A site that mixes small nonpolar patches with charged side chains poses a chemical problem: a binder must cover the exposed carbon without leaving charges buried and unpaired. The target here was a bacterial RCK C-terminal domain-containing protein, and the binder was a nanobody. Every structure and outcome below was computed, by predicting the complex and evaluating its interface, and none was measured.

Target sequence: MKLLDKIRTVDFIDGYAMAEIPVPPSFVGKSIKEIQMRSRYGVNILMIKRMTDDEKFQQIVPSANEILRPTDKLILLGKNKEIQIFKHIG

Starting nanobody: QVQLQESGGGLVQPGGSLRLSCAASGDISIFKYVGWYRQAPGHQRELVAVKYKDAPDTYTESVKGRFTISRDNARKMVYLQMNSLKPEDTAVYYCNAYREYGYSVYGKSRQYWGQGTQVTVSS

Co-folded model of the target and the binder:
Amino acid sequence: MKLLDKIRTVDFIDGYAMAEIPVPPSFVGKSIKEIQMRSRYGVNILMIKRMTDDEKFQQIVPSANEILRPTDKLILLGKNKEIQIFKHIG
Amino acid sequence: QVQLQESGGGLVQPGGSLRLSCAASGDISIFKYVGWYRQAPGHQRELVAVKYKDAPDTYTESVKGRFTISRDNARKMVYLQMNSLKPEDTAVYYCNAYREYGYSVYGKSRQYWGQGTQVTVSS
């Protein structure tokens, strides 16, 4: 079984979940501030997993000015319902 | 494995233009995306532009309207047209490409980088 294009989700407490998603192409080149995750999607970005030159990932706690890269993965926190809707954003 | 080599950098006055080229040693149509990054002394490498196979091109805000990424699969080339250059654009520019496999393949890289070409914008 392949988990390609699947979002990893770990249930948290009281209807909140953490999820890992690949950065959608429409977010690439934009800052955390510019994509407005909380106001538009109701979720928070906790961390970015960024691919290094040796094809491993490092965790980054991003500032509002951090520019998203095409290899980035976003670690999200939010209510389950909001995370589910967000999973289908391209 | 595909190798990437940049060219076209140089010294230019503010307001000038340069066209960077990135020659690939193999077929570039296999890449999910190709792109350009830059690195100024004392700074982290930063994204400039991405050309996706199946999505619109993207640019970081500081270069929108001034830079254009393109590619020519037949000639195995990726380009960055840079207009209205500013001193802040001074950096080493790196060509980048990414290939996604459906599964892990031993000994095959997904990410490819060139060695860089210097762009200096100075009066």

Residues are numbered sequentially along each chain, without an antibody numbering scheme. All changes were in the binder, and each variant was compared with the parent, the best design up to that point.

At the start, binder Y33, L47 and V50 gathered around target P70, while binder R45 and R110 formed salt bridges with target D53 and E55, respectively.

## Variant 1

T58W, Y59S and Y103W were predicted to be harmful, and the parent stayed. In CDR2, T58 had rested against target V28 and Y59 had grazed target G29; Y103 in CDR3 had no regular partner. The variant could not be placed reliably. Tryptophan may have been too bulky at 58, but that change was not isolated.

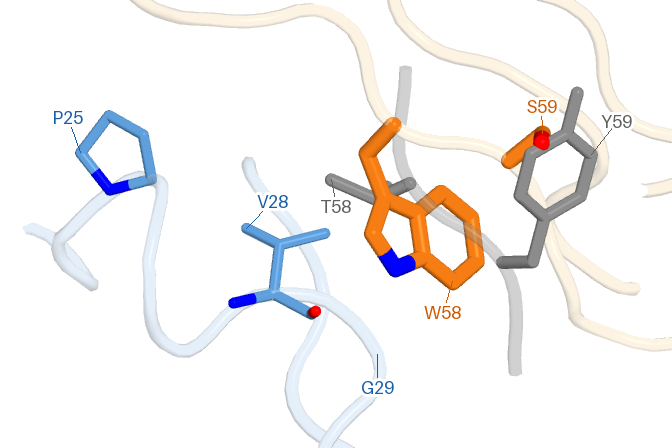
T58W and Y59S near target P25, V28 and G29, with old side chains gray, new ones orange and target residues blue. Here and below, any dashes link polar atoms that lie close in one sampled model; the discussion ignores those that don't recur across predictions.

## Variant 2

With G102I and R110V in CDR3, predicted binding was much weaker. G102 had made no lasting contact, but R110 had held target E55 through a salt bridge and a backbone hydrogen bond. Valine cannot pair with a carboxylate, which may explain why no dependable binding position emerged.

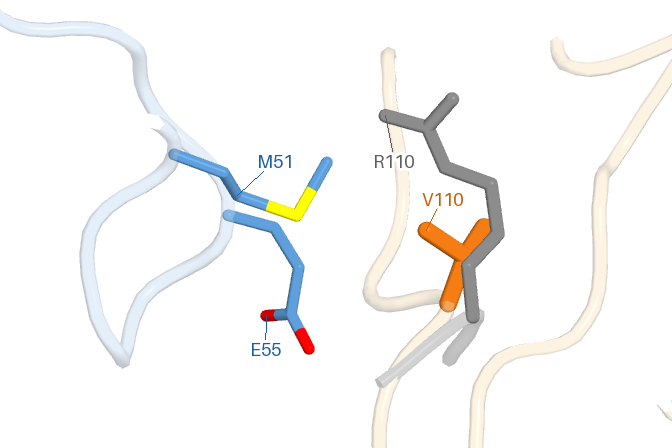
R110V near target M51 and E55.

## Variant 3

Y33R and A55I sharply decreased predicted affinity. Y33 in CDR1 had lain against target P70, and A55 in CDR2 against target P25. Putting a charge beside one proline and a branched chain beside the other left the binding geometry uncertain; either could have been responsible.

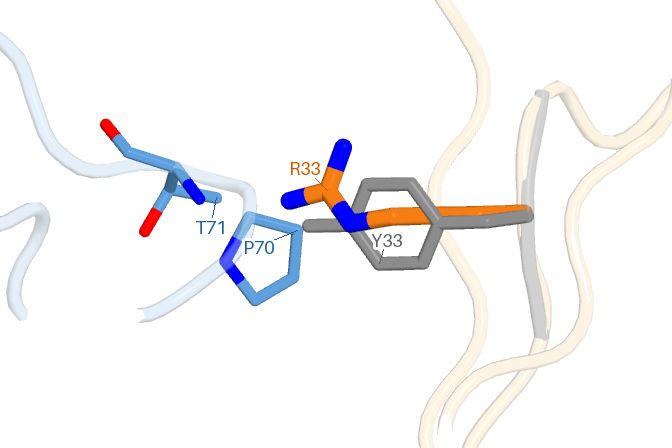
Y33R, overlaid on the parent's pose, with target P70 and T71.

## Variant 4

A55P and Y103K were predicted to be harmless, though no better, so the parent was kept. Neither new residue held the target, and the nanobody shifted. Binder contacts with target P25 (from 55), P70 (from L47) and E55 (from the R110 backbone) disappeared. In apparent compensation, binder V50, V105 and Y106 reached target V28, P22 and K6, respectively, and binder E61 left the like-charged target E34.

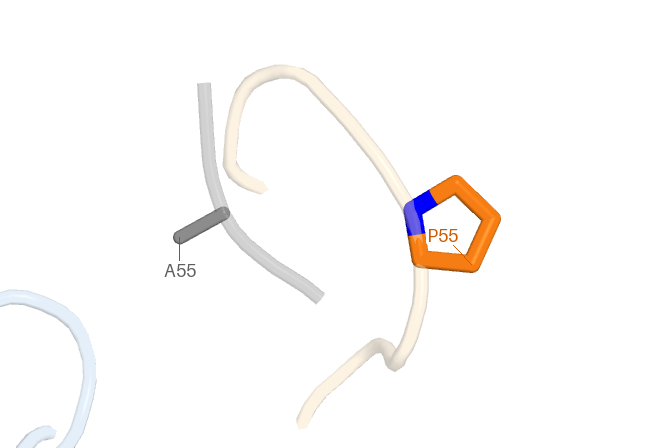
A55P, with the parent overlaid on the new pose and no target residue near enough to draw.

## Variant 5

The variant with Y33F, T58V and Q111R was expected to be a weaker binder. F33 touched target T71 as well as P70, and V58 still met target V28. In CDR3, R111 gained a hydrogen bond to the backbone of target M51 but lost glutamine's packing against target E55. These modest differences did not clearly explain the decline.

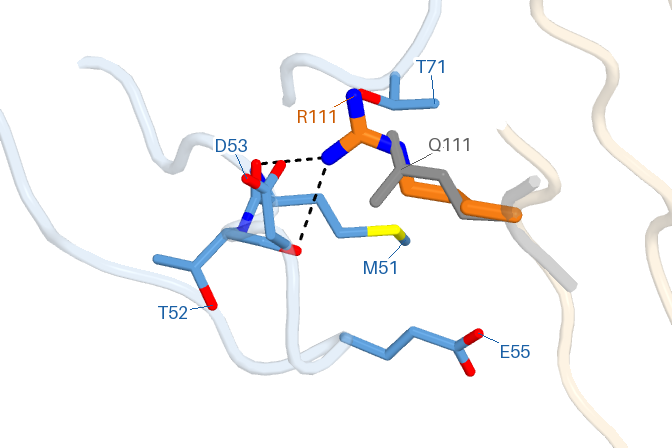
Q111R among target M51, T52, D53 and E55.

## Variant 6

Predicted affinity decreased with Y33S, Y52V and Q111N. S33 still reached target P70, and V52 in CDR2 touched target V28 as well as P25. However, N111, a methylene shorter than glutamine, lost the hydrogen bonds to target T52 and E55. The nanobody shifted, and a new salt bridge from binder E100 to target K73 apparently did not compensate.

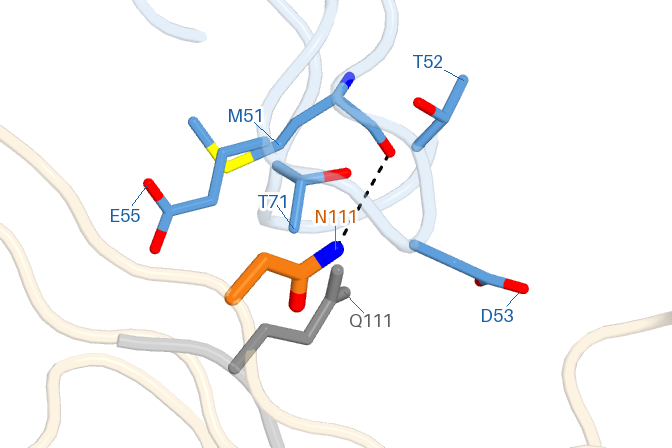
Q111N beside target M51, T52 and E55.

## Variant 7

V50A and Y59F in CDR2 were predicted to be very harmful, leaving no trustworthy model of the complex. V50 had helped cover target P70, whereas Y59 had only brushed target G29. Trimming valine plausibly opened a gap beside the proline, though the lost tyrosine hydroxyl could also have mattered.

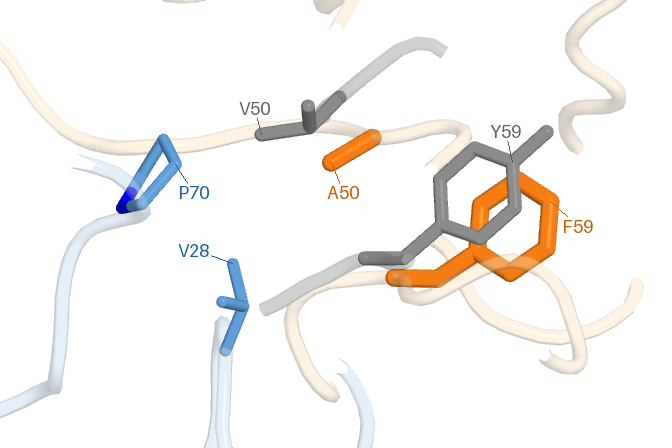
V50A and Y59F with target V28 and P70.

## Variant 8

Y33F, V105P and Y106W increased predicted affinity, and this variant became the parent. Neither V105 nor Y106 had held the target consistently. Now P105 lay against target P22, and its backbone hydrogen-bonded to target K73. W106 contacted target K6, I7, R8, E20, I21, P22 and K73 and hydrogen-bonded to the backbone of target D5. F33 added target T71, while binder R110 lost its backbone bond to target E55.

A broad indole can cover both nonpolar residues and the carbon stems of charged ones, and proline may have steadied the loop. The three changes shared the credit.

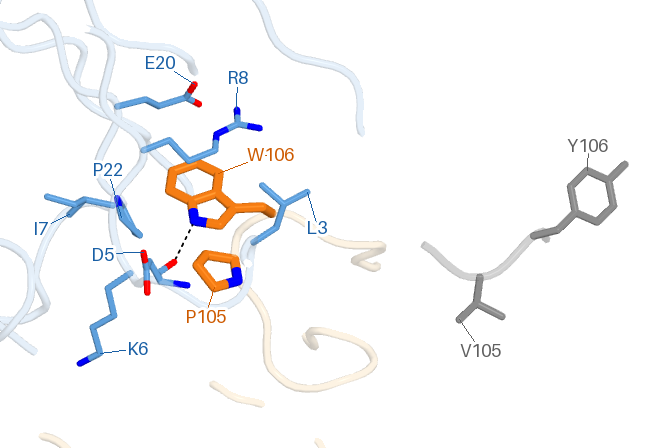
Y106W and V105P by target K6, I7, R8, E20 and P22, with the old binder overlaid on the new pose.

## Variant 9

Predicted binding was weaker with F33Y, G102S and W106F. Y33 lost target T71, and S102 found no partner. F106 kept part of the tryptophan's patch but gave up target I21, P22 and the hydrogen bond to D5. That fits a smaller ring with no NH donor, although the reversal at 33 may have contributed.

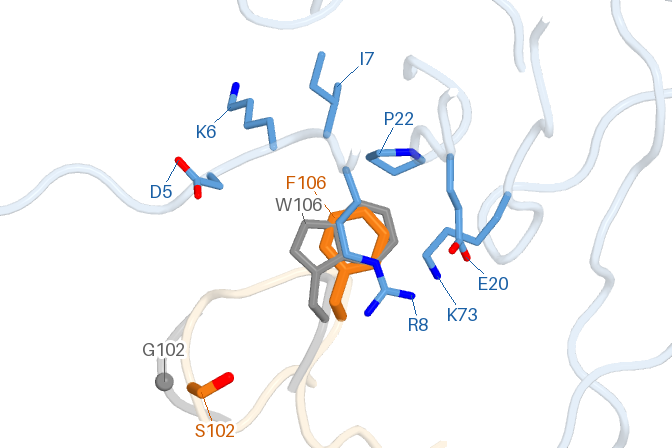
W106F and G102S with target D5, R8, E20, P22 and K73.

## Variant 10

S104F and P105Q caused a large decrease in predicted affinity. S104 had only skimmed target L4, and the larger phenylalanine gained no stable contact. Q105 lost proline's contacts with target P22 and K73, suggesting that this stretch of CDR3 no longer sat against the surface.

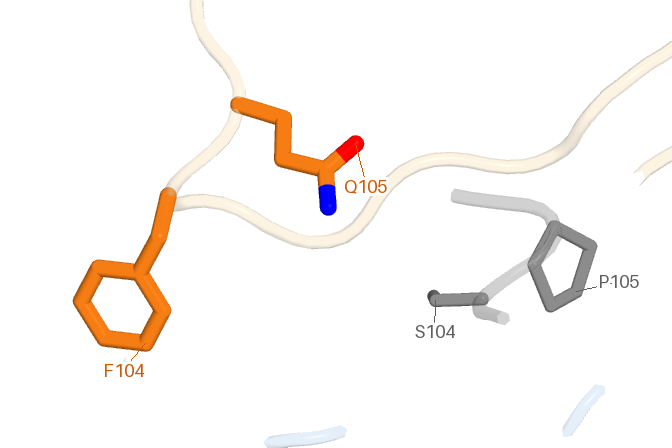
P105Q and S104F, with the parent overlaid on the new pose and no target residue within drawing range.

## Variant 11

Y98P, S104D and P105T were expected to make a much weaker binder. The model offered no reliable arrangement of the chains. Y98, at the base of CDR3, had covered target M51 and T71. Proline there removes both an aromatic ring and a backbone NH, but the simultaneous loss of P105 beside target P22 obscured the cause.

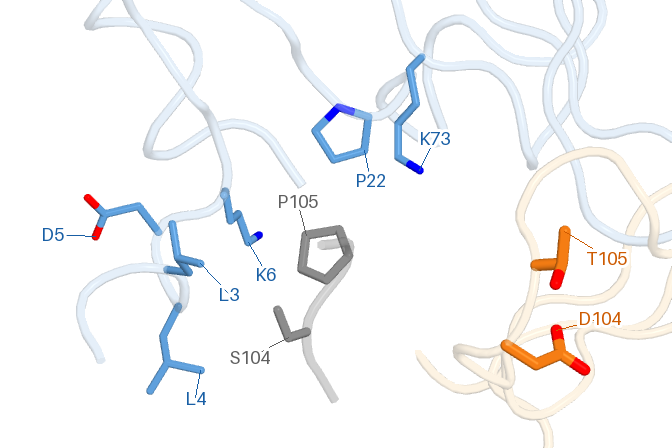
P105T and S104D, overlaid on the parent's pose, near target L4, P22 and K73.

## Variant 12

With F33I, Y98H and P105I, predicted binding was far weaker and the docking was unresolved. The original rings had fitted against target P70 and T71, M51 and T71, and P22, respectively. Isoleucine preserves nonpolar character but not shape, while histidine is smaller and more polar than tyrosine.

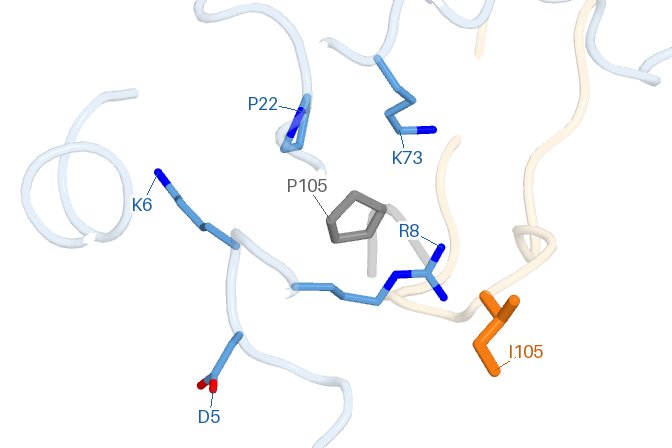
P105I, overlaid on the parent's pose, near target P22 and K73.

## Variant 13

F33H and Q111W were predicted to be strongly harmful, and no convincing complex formed in the model. Histidine brought polar atoms to the position facing target P70. Tryptophan replaced a slim amide that had hydrogen-bonded to the backbone of target T52, and may have crowded that spot.

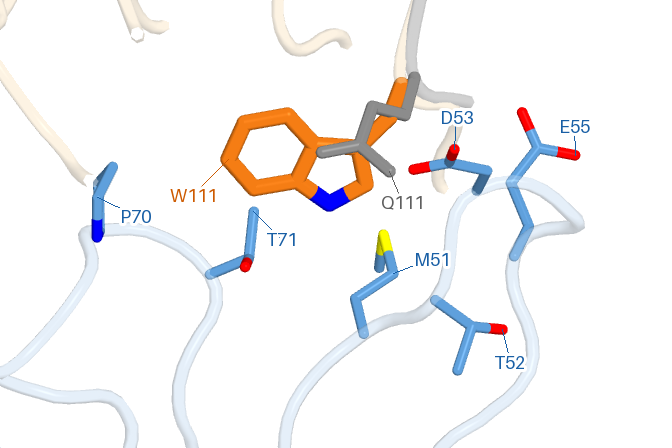
Q111W, overlaid on the parent's pose, with target M51, T52 and E55.

## Variant 14

Predicted affinity fell steeply with T58S and P105D, and the nanobody's placement became uncertain. Serine removed a methyl group from the position touching target V28. Aspartate put a charge where proline had met target P22, probably a poor exchange even with target K73 nearby.

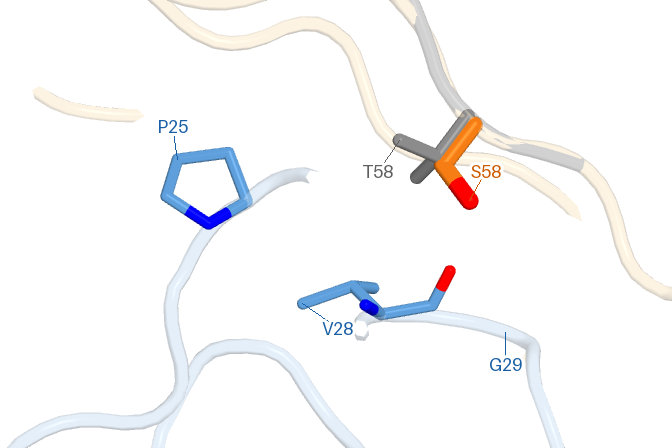
T58S, overlaid on the parent's pose, near target P25, V28 and G29.

## Variant 15

Y98I and S109G weakened predicted binding. I98 kept target T71 but lost M51, and G109 lost serine's glancing contact with that methionine. Further along the interface, binder P105 lost target P22, and binder W106 lost target D5 and K6. Less support at M51 may have displaced the rest of CDR3.

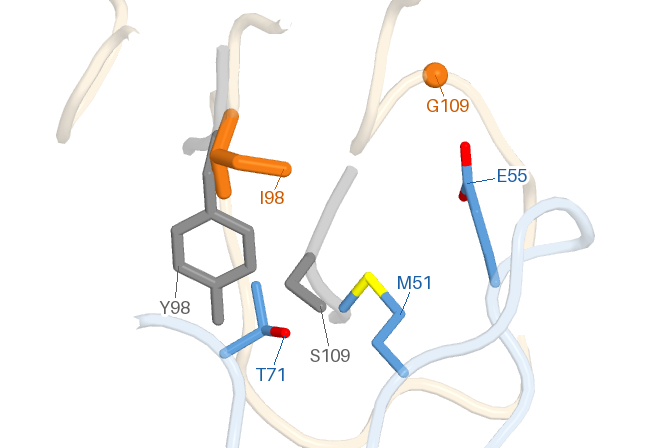
Y98I and S109G with target M51, E55 and T71.

## Variant 16

The combination of F33L and Y52I was expected to be a far weaker binder, with no well-defined position on the target. F33 had lain against target P70 and Y52 against target P25. Flat aromatic faces often suit proline rings, and the aliphatic replacements may have fitted less well.

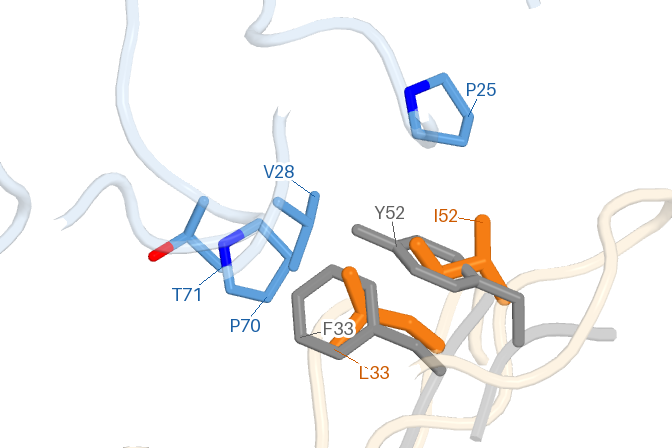
Y52I and F33L with target P25, V28, P70 and T71.

## Variant 17

T58P and Y103G were predicted to be helpful, and both were carried into a new parent. P58 touched target V28 as threonine had, and neither tyrosine nor glycine at 103 had a persistent partner. The contacts therefore did not explain the gain. A stiffer CDR2 or an easier turn in CDR3 was possible.

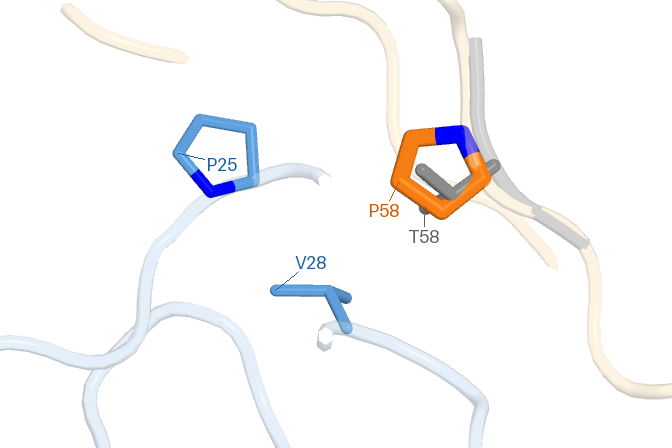
T58P beside target P25 and V28.

## Variant 18

F33H, W106E and Q111K made predicted binding much weaker, so the parent stood. H33 lost target T71, and K111 hydrogen-bonded to the backbone of target M51 instead of T52. E106 abandoned the whole tryptophan patch, and binder P105 came away from target P22 and K73. Despite the basic residues there, a carboxylate apparently could not replace a broad ring.

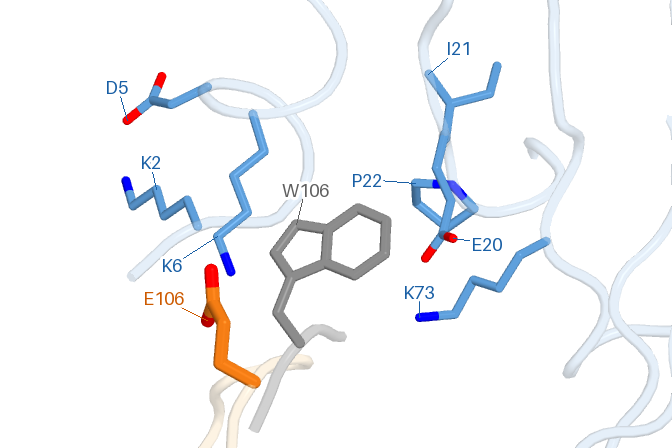
W106E with target K6, E20, I21, P22 and K73.

## The resulting design

The best design was variant 17, carrying Y33F, T58P, Y103G, V105P and Y106W. It was expected to be a much stronger binder than the starting nanobody, although its interface was predicted with only moderate confidence.

Final nanobody: QVQLQESGGGLVQPGGSLRLSCAASGDISIFKFVGWYRQAPGHQRELVAVKYKDAPDPYTESVKGRFTISRDNARKMVYLQMNSLKPEDTAVYYCNAYREYGGSPWGKSRQYWGQGTQVTVSS

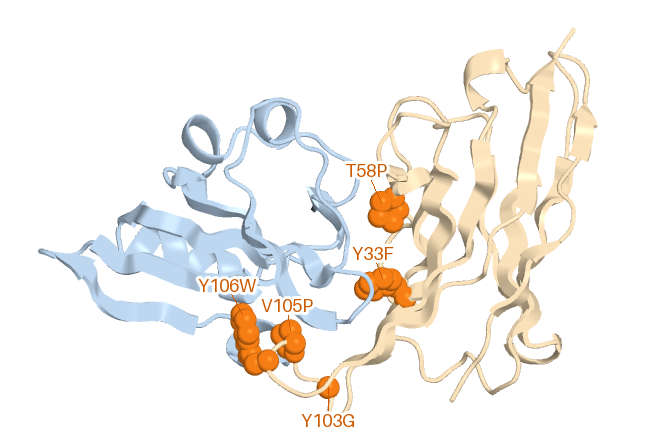
The final complex, with the target pale blue, the binder pale orange and side chains that differ from the start as orange spheres.

The predictions favored rings against this target's nonpolar patches: binder F33, supported by V50, at target P70; binder Y52 at target P25; and binder Y98 at target M51 and T71. Binder P105 and W106 extended the interface across target I7, R8, E20, I21, P22 and K73. Proline at binder 58, facing target V28, was favored together with glycine at 103.

At the polar edge, the favored design kept binder R45 and W113 at target D53, binder R110 at target E55, and binder Q111 at the backbone of target T52. Because changes always came in groups, these preferences remain inferences. The predictions argued against charged or small polar residues at binder 33, 105 and 106, against shrinking 50 or 98, and against giving up R110 or Q111.